Target, a SnoaL-like domain-containing protein from Hyphomicrobiales (possibly one domain of a longer chain): MSGLLRSRDPSIVDELWSDGFRLVGSEVGEMATSREQLVALFRKLFTRTVRYAFDFPIVEVDVDGNVAWLFAEGALLADDGEKSERLPYRLTAVFTFADERWRWRLFSGAEPAPSLEAP
Starting binder, a nanobody: QVQLVESGGGLVQAGGSLRLSCAASGSIRNVIFMGWYRQAPGKQRELVAAITRLDNTNYADSVKGRFTISRDNAKNTVYLQMNSLKPGDTAVYYCNLFQLEQLAGDQYWGQGTQVTVSS

Predicted starting complex, target first:
Amino acid sequence: MSGLLRSRDPSIVDELWSDGFRLVGSEVGEMATSREQLVALFRKLFTRTVRYAFDFPIVEVDVDGNVAWLFAEGALLADDGEKSERLPYRLTAVFTFADERWRWRLFSGAEPAPSLEAP
Amino acid sequence: QVQLVESGGGLVQAGGSLRLSCAASGSIRNVIFMGWYRQAPGKQRELVAAITRLDNTNYADSVKGRFTISRDNAKNTVYLQMNSLKPGDTAVYYCNLFQLEQLAGDQYWGQGTQVTVSS
Repeated sequence: MSGLLRSRDPSIVDELWSDGFRLVGSEVGEMATSREQLVALFRKLFTRTVRYAFDFPIVEVDVDGNVAWLFAEGALLADDGEKSERLPYRLTAVFTFADERWRWRLFSGAEPAPSLEAP
Repeated sequence: QVQLVESGGGLVQAGGSLRLSCAASGSIRNVIFMGWYRQAPGKQRELVAAITRLDNTNYADSVKGRFTISRDNAKNTVYLQMNSLKPGDTAVYYCNLFQLEQLAGDQYWGQGTQVTVSS
């Protein structure tokens, strides 16, 4: 499971997808609101030469009834086989409890913009 | 592969106390939260109490002020202290663990422990 993104395993779609799920990525136009769109998104991502993984040392989470939400802050790791780069990354996620299990409801990822500095 | 072992259930008179324990073992990684759920005959499984990795707690309204969830991170163990027990607390109590690694959400359930409160 933890290697699905880095190994480019298309079964990551089945890990994320259930009816009502939405992914909003950090790149322009990167969104999936159907299973087919999620498949297409990961198919495109897996054709890149770069392999991705996440490193989230900071995770704040809360649970209320059948809803859980989290805020994760850390890095997107990008590895092209020669070097690895850490890109700042924030994830907001929502999960709902249904049918005796927690399911992804929202993946919202963002790269923080650089701060403006006075000259 | 995470195993959850519950203990501490039993028969108790109304007004009494019980302490449930749930020990987690195996491939424990990025635990998001642990919690206790219960299921009475003819009813759906409901959240009783949850505790997050940051020690935020949430309780069902029916148990607030009477039940306390806590954890021991060194032992990957969560506890439910149940005071002022009522016949309506009679149910099978299940431990739940939710962990998240590289977008894979793994969730595990114990086998359940019976709590019976006699009037």

Residues are numbered sequentially along each chain shown. Everything below about structure and binding is computed from modelled complexes; none of it has been tested at the bench.

The modelled site on the target is mostly strand. V59, V61 and V63 offer a greasy stripe flanked by the acids E60, D62 and D64, while F95, W102, W104 and F107 form an aromatic patch. Helix residues, including E15, and the loop residues G3, G65 and E100 lie around the edge. The binder's CDR1 and CDR2 face the valine stripe. Its CDR3 covers the aromatic patch and reaches towards A53, F54 and E15.

Each variant below is compared with the parent, the best design so far. Try to answer each question before reading on.

## Variant 1: T52->R

Q: In the parent, T52 in CDR2 packs on V61 and D62 of the target. Would T52->R make the binder better?

A: Probably not; it is predicted to be worse, and T52 stays. R52 still packs on V61 and D62 and adds a side-chain H-bond to the backbone of V61, though L54 loses its packing on E60. A positive charge beside D62 sounds helpful, so these contacts don't really explain the result.

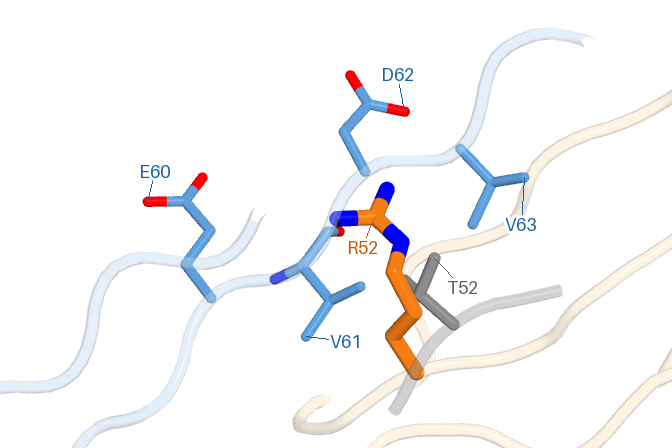
T52->R in close-up, with the old side chain gray, the new one orange, and target residues E60, V61, D62 and V63 blue. Only one of the repeated predictions is pictured each time, with dashes for its possible hydrogen bonds; the text counts only contacts that most of the models share.

## Variant 2: Q107->Y

Q: Q107 in CDR3 packs on R101 and W102 of the target, and its side chain H-bonds to the backbone of W102. Suppose Q107->Y were present. Would this binder become a poorer binder of the target?

A: Yes, a poorer one, by prediction, so Q107 remains. The model can't place Y107 reliably, so its contacts are uncertain. One plausible reason is that tyrosine is bulkier and lacks the amide group that glutamine uses here.

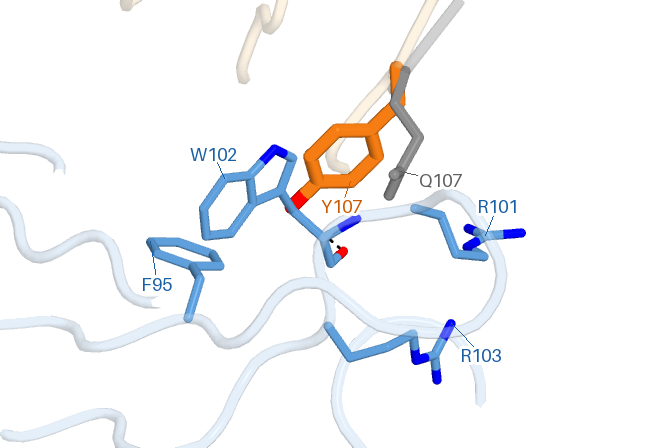
Q107->Y in close-up, with target residues F95, R101, W102 and R103.

## Variant 3: Q107->N

Q: The same glutamine, with the same contacts to R101 and W102, is now shortened. After Q107->N, does the binder bind the target more or less avidly?

A: Much more avidly, it is predicted, and N107 joins the parent. N107 keeps the packing on R101 and W102 and the H-bond to the backbone of W102. Nearby, W109 now packs on E100, while the backbone of G105 loses its H-bond to E15. Asparagine carries the same amide on a shorter chain, which may suit the space better, but the contacts alone don't account for so large a gain.

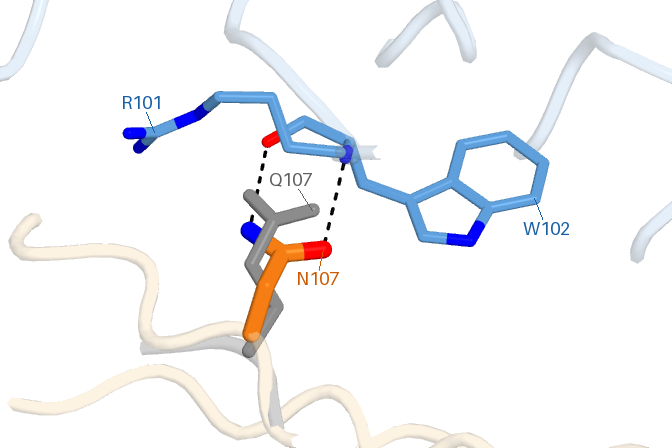
Q107->N in close-up, with target residues R101 and W102.

## Variant 4: I32->Y

Q: I32 in CDR1 packs on V61 of the target. A colleague asks you to check: is the I32->Y version a better binder than the parent?

A: No, the two are predicted to be on par, and the parent keeps I32. Y32 reaches further, packing on V59, V61 and L70. The extra contact brings no predicted gain, perhaps because tyrosine's polar hydroxyl is of little use among such greasy neighbours.

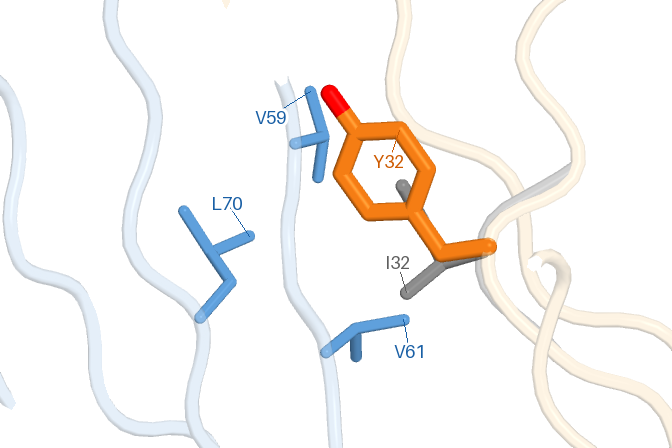
I32->Y in close-up, with target residues V59, V61 and L70.

## Variant 5: F98->L

Q: F98 in CDR3 packs on F95 and W102 of the target. Consider F98->L. Does it raise, lower, or preserve binding to the target?

A: It is predicted to lower it greatly, and F98 stays. L98 still touches F95 and W102, but its neighbours suffer: L100 leaves F95, Q102 no longer packs on F54, and the backbone of L103 loses its H-bond to W104. Leucine is smaller and not aromatic, so it probably fills this aromatic patch less well.

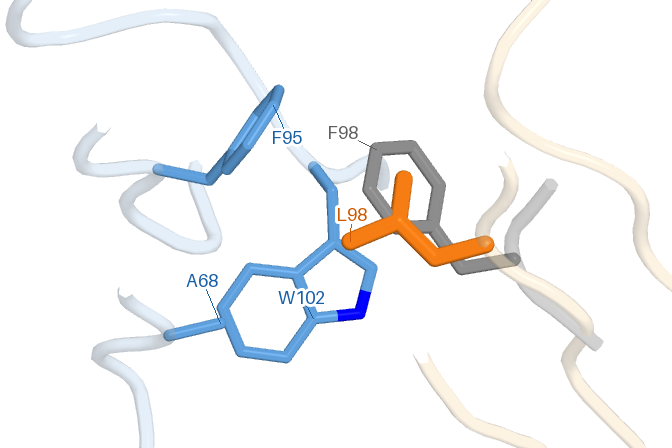
F98->L in close-up, with target residues A68, F95 and W102.

## Variant 6: N58->G

Q: N58 in CDR2 packs on V63 and D64 of the target, and its side chain H-bonds to the backbone of V63. Identify the impact of N58->G on the binding strength of this binder.

A: Predicted binding strength decreases, so N58 is kept. G58 has only a slight contact with V63 left. Glycine has no side chain with which to pack or H-bond, and that loss is the likely reason.

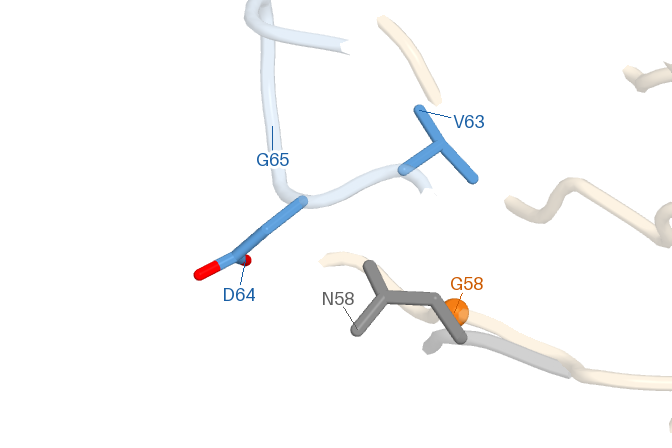
N58->G in close-up, with target residues V63, D64 and G65.

## Variant 7: Q102->L

Q: Q102 in CDR3 packs on A53 and F54 of the target, and its side chain H-bonds to the backbone of F54. Would Q102->L make the binder better?

A: Probably not; it is predicted to be far worse, and Q102 stays. L102 packs on L5 and A53, but the H-bond to F54 is gone, and L100 and L103 lose their packing on F95 and W104 respectively. Leucine is close to glutamine in size but can't H-bond through its side chain, which probably leaves a polar backbone group unsatisfied.

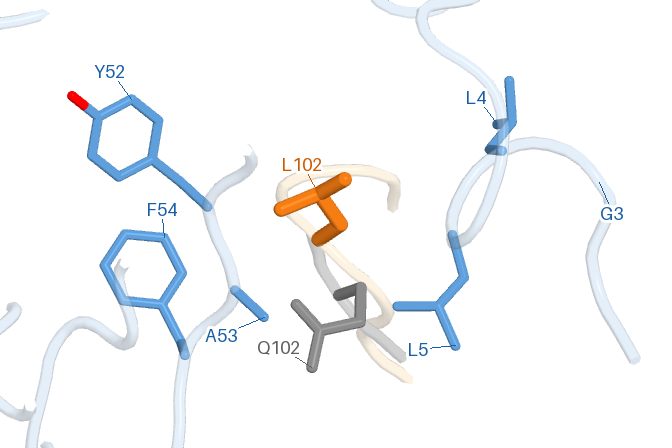
Q102->L in close-up, with target residues G3, L4, L5, Y52, A53 and F54.

## Variant 8: F98->W

Q: F98 again, packing on F95 and W102 of the target, is this time enlarged. Suppose F98->W were present. Would this binder become a poorer binder of the target?

A: Yes, a much poorer one, by prediction, and the parent keeps F98. W98 holds F95 and W102 and adds A68. In exchange, F33 loses A68, L100 loses F95, and Y37 loses its H-bond to W102. Tryptophan is aromatic but larger, so it may crowd its neighbours.

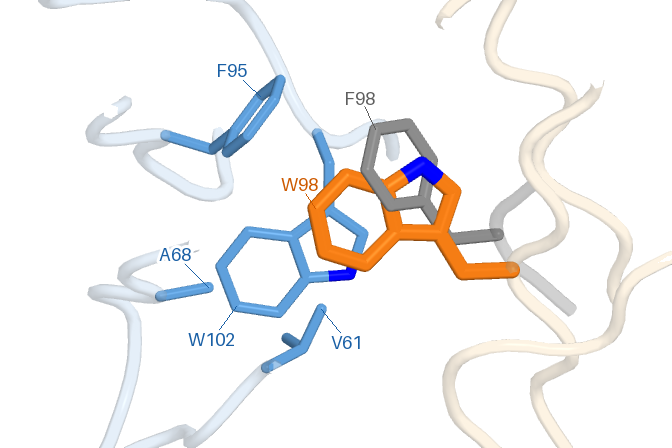
F98->W in close-up, with target residues V61, A68, F95 and W102.

## Variant 9: I32->P

Q: I32 in CDR1 still packs on V61 of the target. After I32->P, does the binder bind the target more or less avidly?

A: Far less avidly, it is predicted, so I32 stays. P32 packs on V59 and V61, and R53 even gains a salt bridge with E60. Elsewhere, L100 leaves F95 and W109 leaves E100. Proline's ring stiffens the backbone, which may prevent CDR1 from settling into its usual shape.

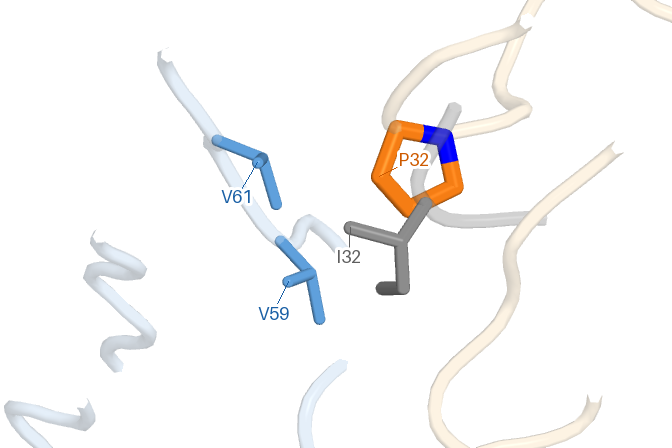
I32->P in close-up, with target residues V59 and V61.

## Variant 10: D106->E

Q: D106 in CDR3 makes no steady contact with the target. Is the D106->E version a better binder than the parent?

A: No, it is predicted to be a poorer binder, and D106 remains. E106 makes no steady contact either. The visible change is at Q102, which stops packing on A53 and swaps its H-bond to the backbone of F54 for one to the backbone of G3. The charge is the same and the side chain only slightly longer, so any link between the two is a guess.

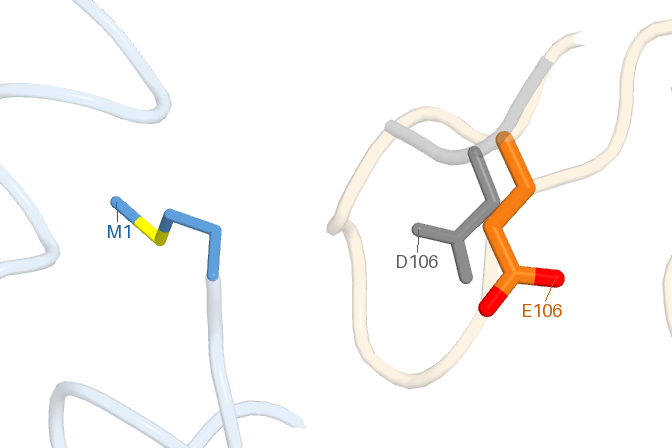
D106->E in close-up, with target residue M1.

## Variant 11: L54->N

Q: L54 in CDR2 packs on E60 of the target. Consider L54->N. Does it raise, lower, or preserve binding to the target?

A: It is predicted to raise it, and N54 joins N107 in the parent. N54 still packs on E60, and its side chain now H-bonds to the backbone of V59 and V61. T52 and N56 also gain side-chain H-bonds to the backbone of V61, while N58 gives up its bond to V63. A polar amide probably suits this exposed strand backbone and its acidic neighbour better than a greasy side chain does.

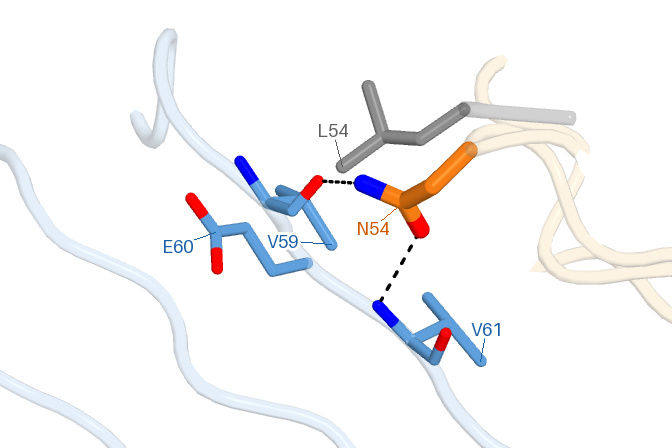
L54->N in close-up, with target residues V59, E60 and V61.

## Variant 12: I32->L

Q: I32 in CDR1 packs on V61 of the target. Identify the impact of I32->L on the binding strength of this binder.

A: Predicted binding strength increases, and L32 is carried forward with N54 and N107. L32 packs on V61, L70 and F95, and the backbone of G105 H-bonds to E15. Leucine is as greasy as isoleucine but differently branched, which may let it reach more of this hydrophobic surface.

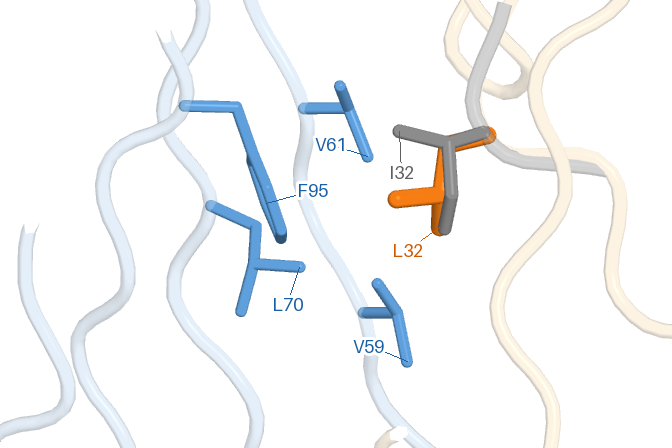
I32->L in close-up, with target residues V59, V61, L70 and F95.

## Variant 13: L100->F

Q: L100 in CDR3 packs on F95 and W104 of the target. Would L100->F make the binder better?

A: Probably not; it is predicted to be worse, and L100 stays. F100 keeps both contacts and adds L70 and L91, but L32 is no longer packed on F95. The larger ring may be competing with L32 for the same space.

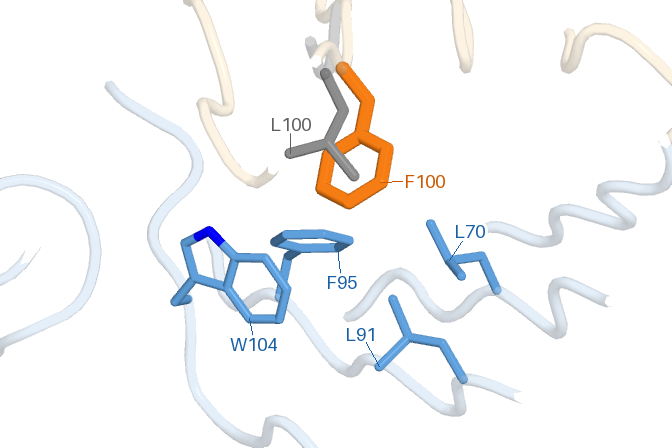
L100->F in close-up, with target residues L70, L91, F95 and W104.

## Variant 14: Q102->I

Q: Q102 now packs on G3, A53 and F54 of the target, with its side chain H-bonded to the backbone of F54. Suppose Q102->I were present. Would this binder become a poorer binder of the target?

A: Yes, a far poorer one, by prediction, so the parent keeps Q102. I102 packs on S2 and F54 but makes no H-bond. L103 also leaves W104, and the backbone of G105 loses E15. As with leucine at this position, a purely greasy side chain can't replace the amide's H-bond.

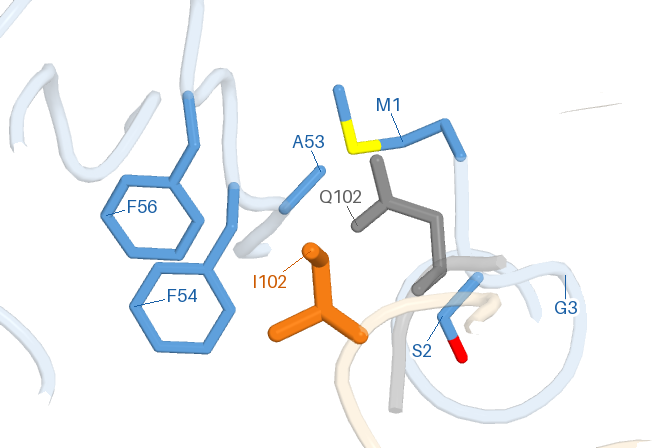
Q102->I in close-up, with target residues M1, S2, G3, A53, F54 and F56.

## Variant 15: F98->W, on the newer parent

Q: The parent now carries L32 and N54, and F98 still packs on F95 and W102 of the target. After F98->W, does the binder bind the target more or less avidly?

A: Less avidly, it is predicted, and F98 stays. W98 again adds A68 to F95 and W102. L32 loses F95, F33 loses A68, and Y37 loses its H-bond to W102. Crowding by the larger side chain remains the likeliest reading.

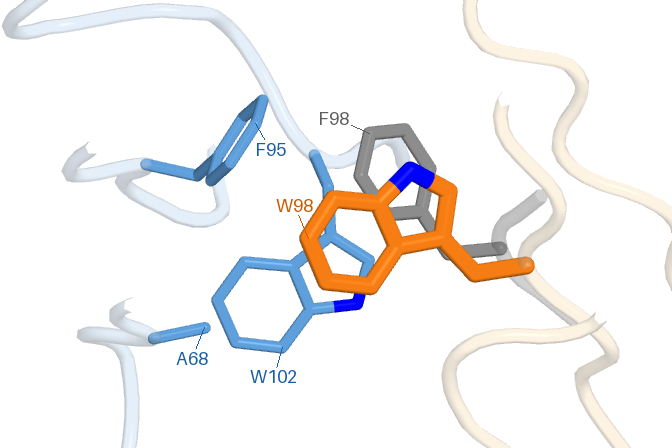
F98->W on the newer parent in close-up, with target residues A68, F95 and W102.

## Variant 16: T52->G

Q: T52 packs on V61 and D62 of the target, and in this parent its side chain also H-bonds to the backbone of V61. Is the T52->G version a better binder than the parent?

A: No, it is predicted to be a poorer binder, and T52 is kept. G52 has little more than a glancing contact with V61, and N56 no longer packs on D62. With no side chain, glycine can supply neither the packing nor the H-bond.

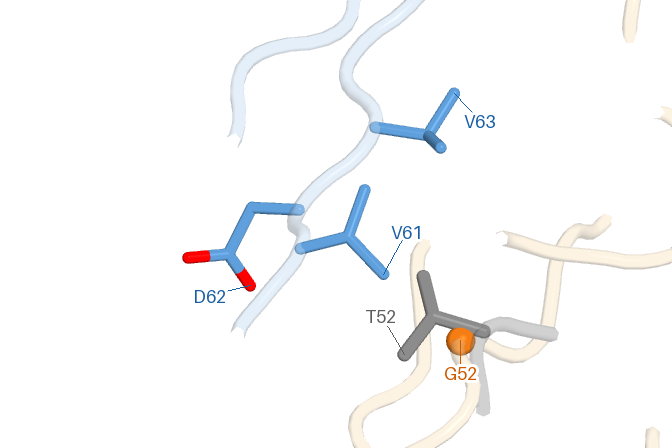
T52->G in close-up, with target residues V61, D62 and V63.

## Variant 17: N107->Y

Q: N107 packs on R101 and W102 of the target, and its side chain H-bonds to the backbone of W102. Consider N107->Y. Does it raise, lower, or preserve binding to the target?

A: It is predicted to lower it, so N107 stays. Y107 packs on and H-bonds to R101, but both contacts with W102 disappear, and L32 loses F95. The bulkier tyrosine probably can't sit where the compact amide does.

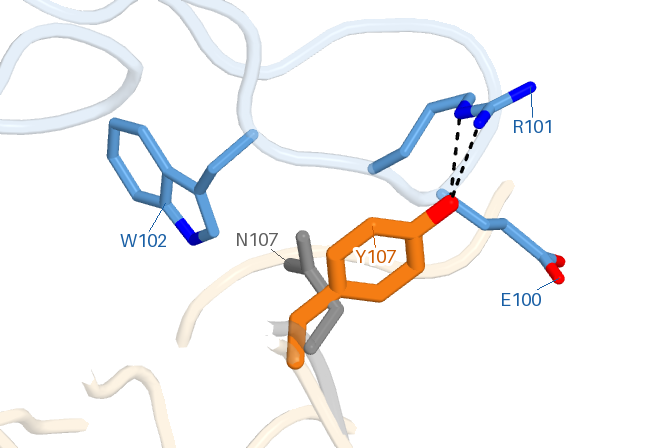
N107->Y in close-up, with target residues E100, R101 and W102.

## The best design

The best design is the parent carrying I32->L, L54->N and Q107->N, and it is predicted to bind far better than the starting binder.

Final binder: QVQLVESGGGLVQAGGSLRLSCAASGSIRNVLFMGWYRQAPGKQRELVAAITRNDNTNYADSVKGRFTISRDNAKNTVYLQMNSLKPGDTAVYYCNLFQLEQLAGDNYWGQGTQVTVSS

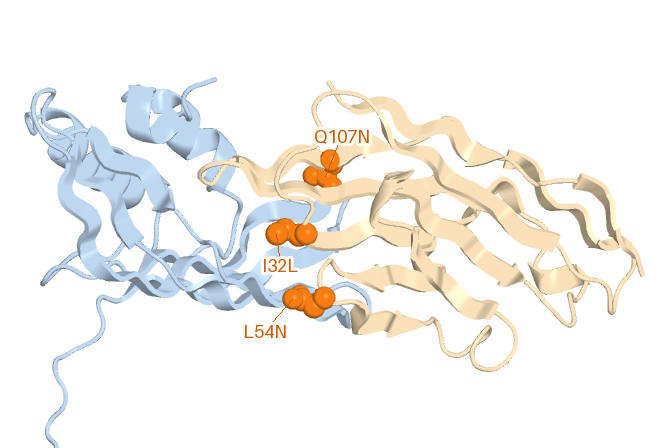
The whole final complex, with the target pale blue, the binder pale orange, and the side chains that differ from the start shown as orange spheres.

## What this target wants from a binder

Q: Which positions carry the interface, and what does each need?

A: The predictions favor greasy side chains of the right size over the hydrophobic surface, and small polar ones where strand backbone is exposed. At 98, phenylalanine suits F95 and W102; leucine and tryptophan both fare worse. At 100, leucine is preferred to phenylalanine. At 32, leucine leads, isoleucine and tyrosine are about equal, and proline is best avoided.

Amides do much of the polar work. Q102 bonds to the backbone of F54, and both greasy replacements are predicted to cost a great deal. N107 bonds to the backbone of W102; glutamine makes the same contacts but scores lower in prediction, and tyrosine fails to improve on either. N54 reaches the backbone of V59 and V61, and N58 loses out when cut to glycine. T52 is favored over both arginine and glycine, although the arginine result lacks a clear explanation.

Q: What should a designer avoid?

A: Avoid trading an H-bonding side chain for a merely greasy one, stripping CDR2 side chains to glycine, or assuming that more contacts mean better binding: Y32, W98 and F100 all touch more of the target without a predicted gain. D106 is an open question. It lies close to E15, which has the same charge, yet the one replacement tried, glutamate, keeps that charge and is predicted to be worse.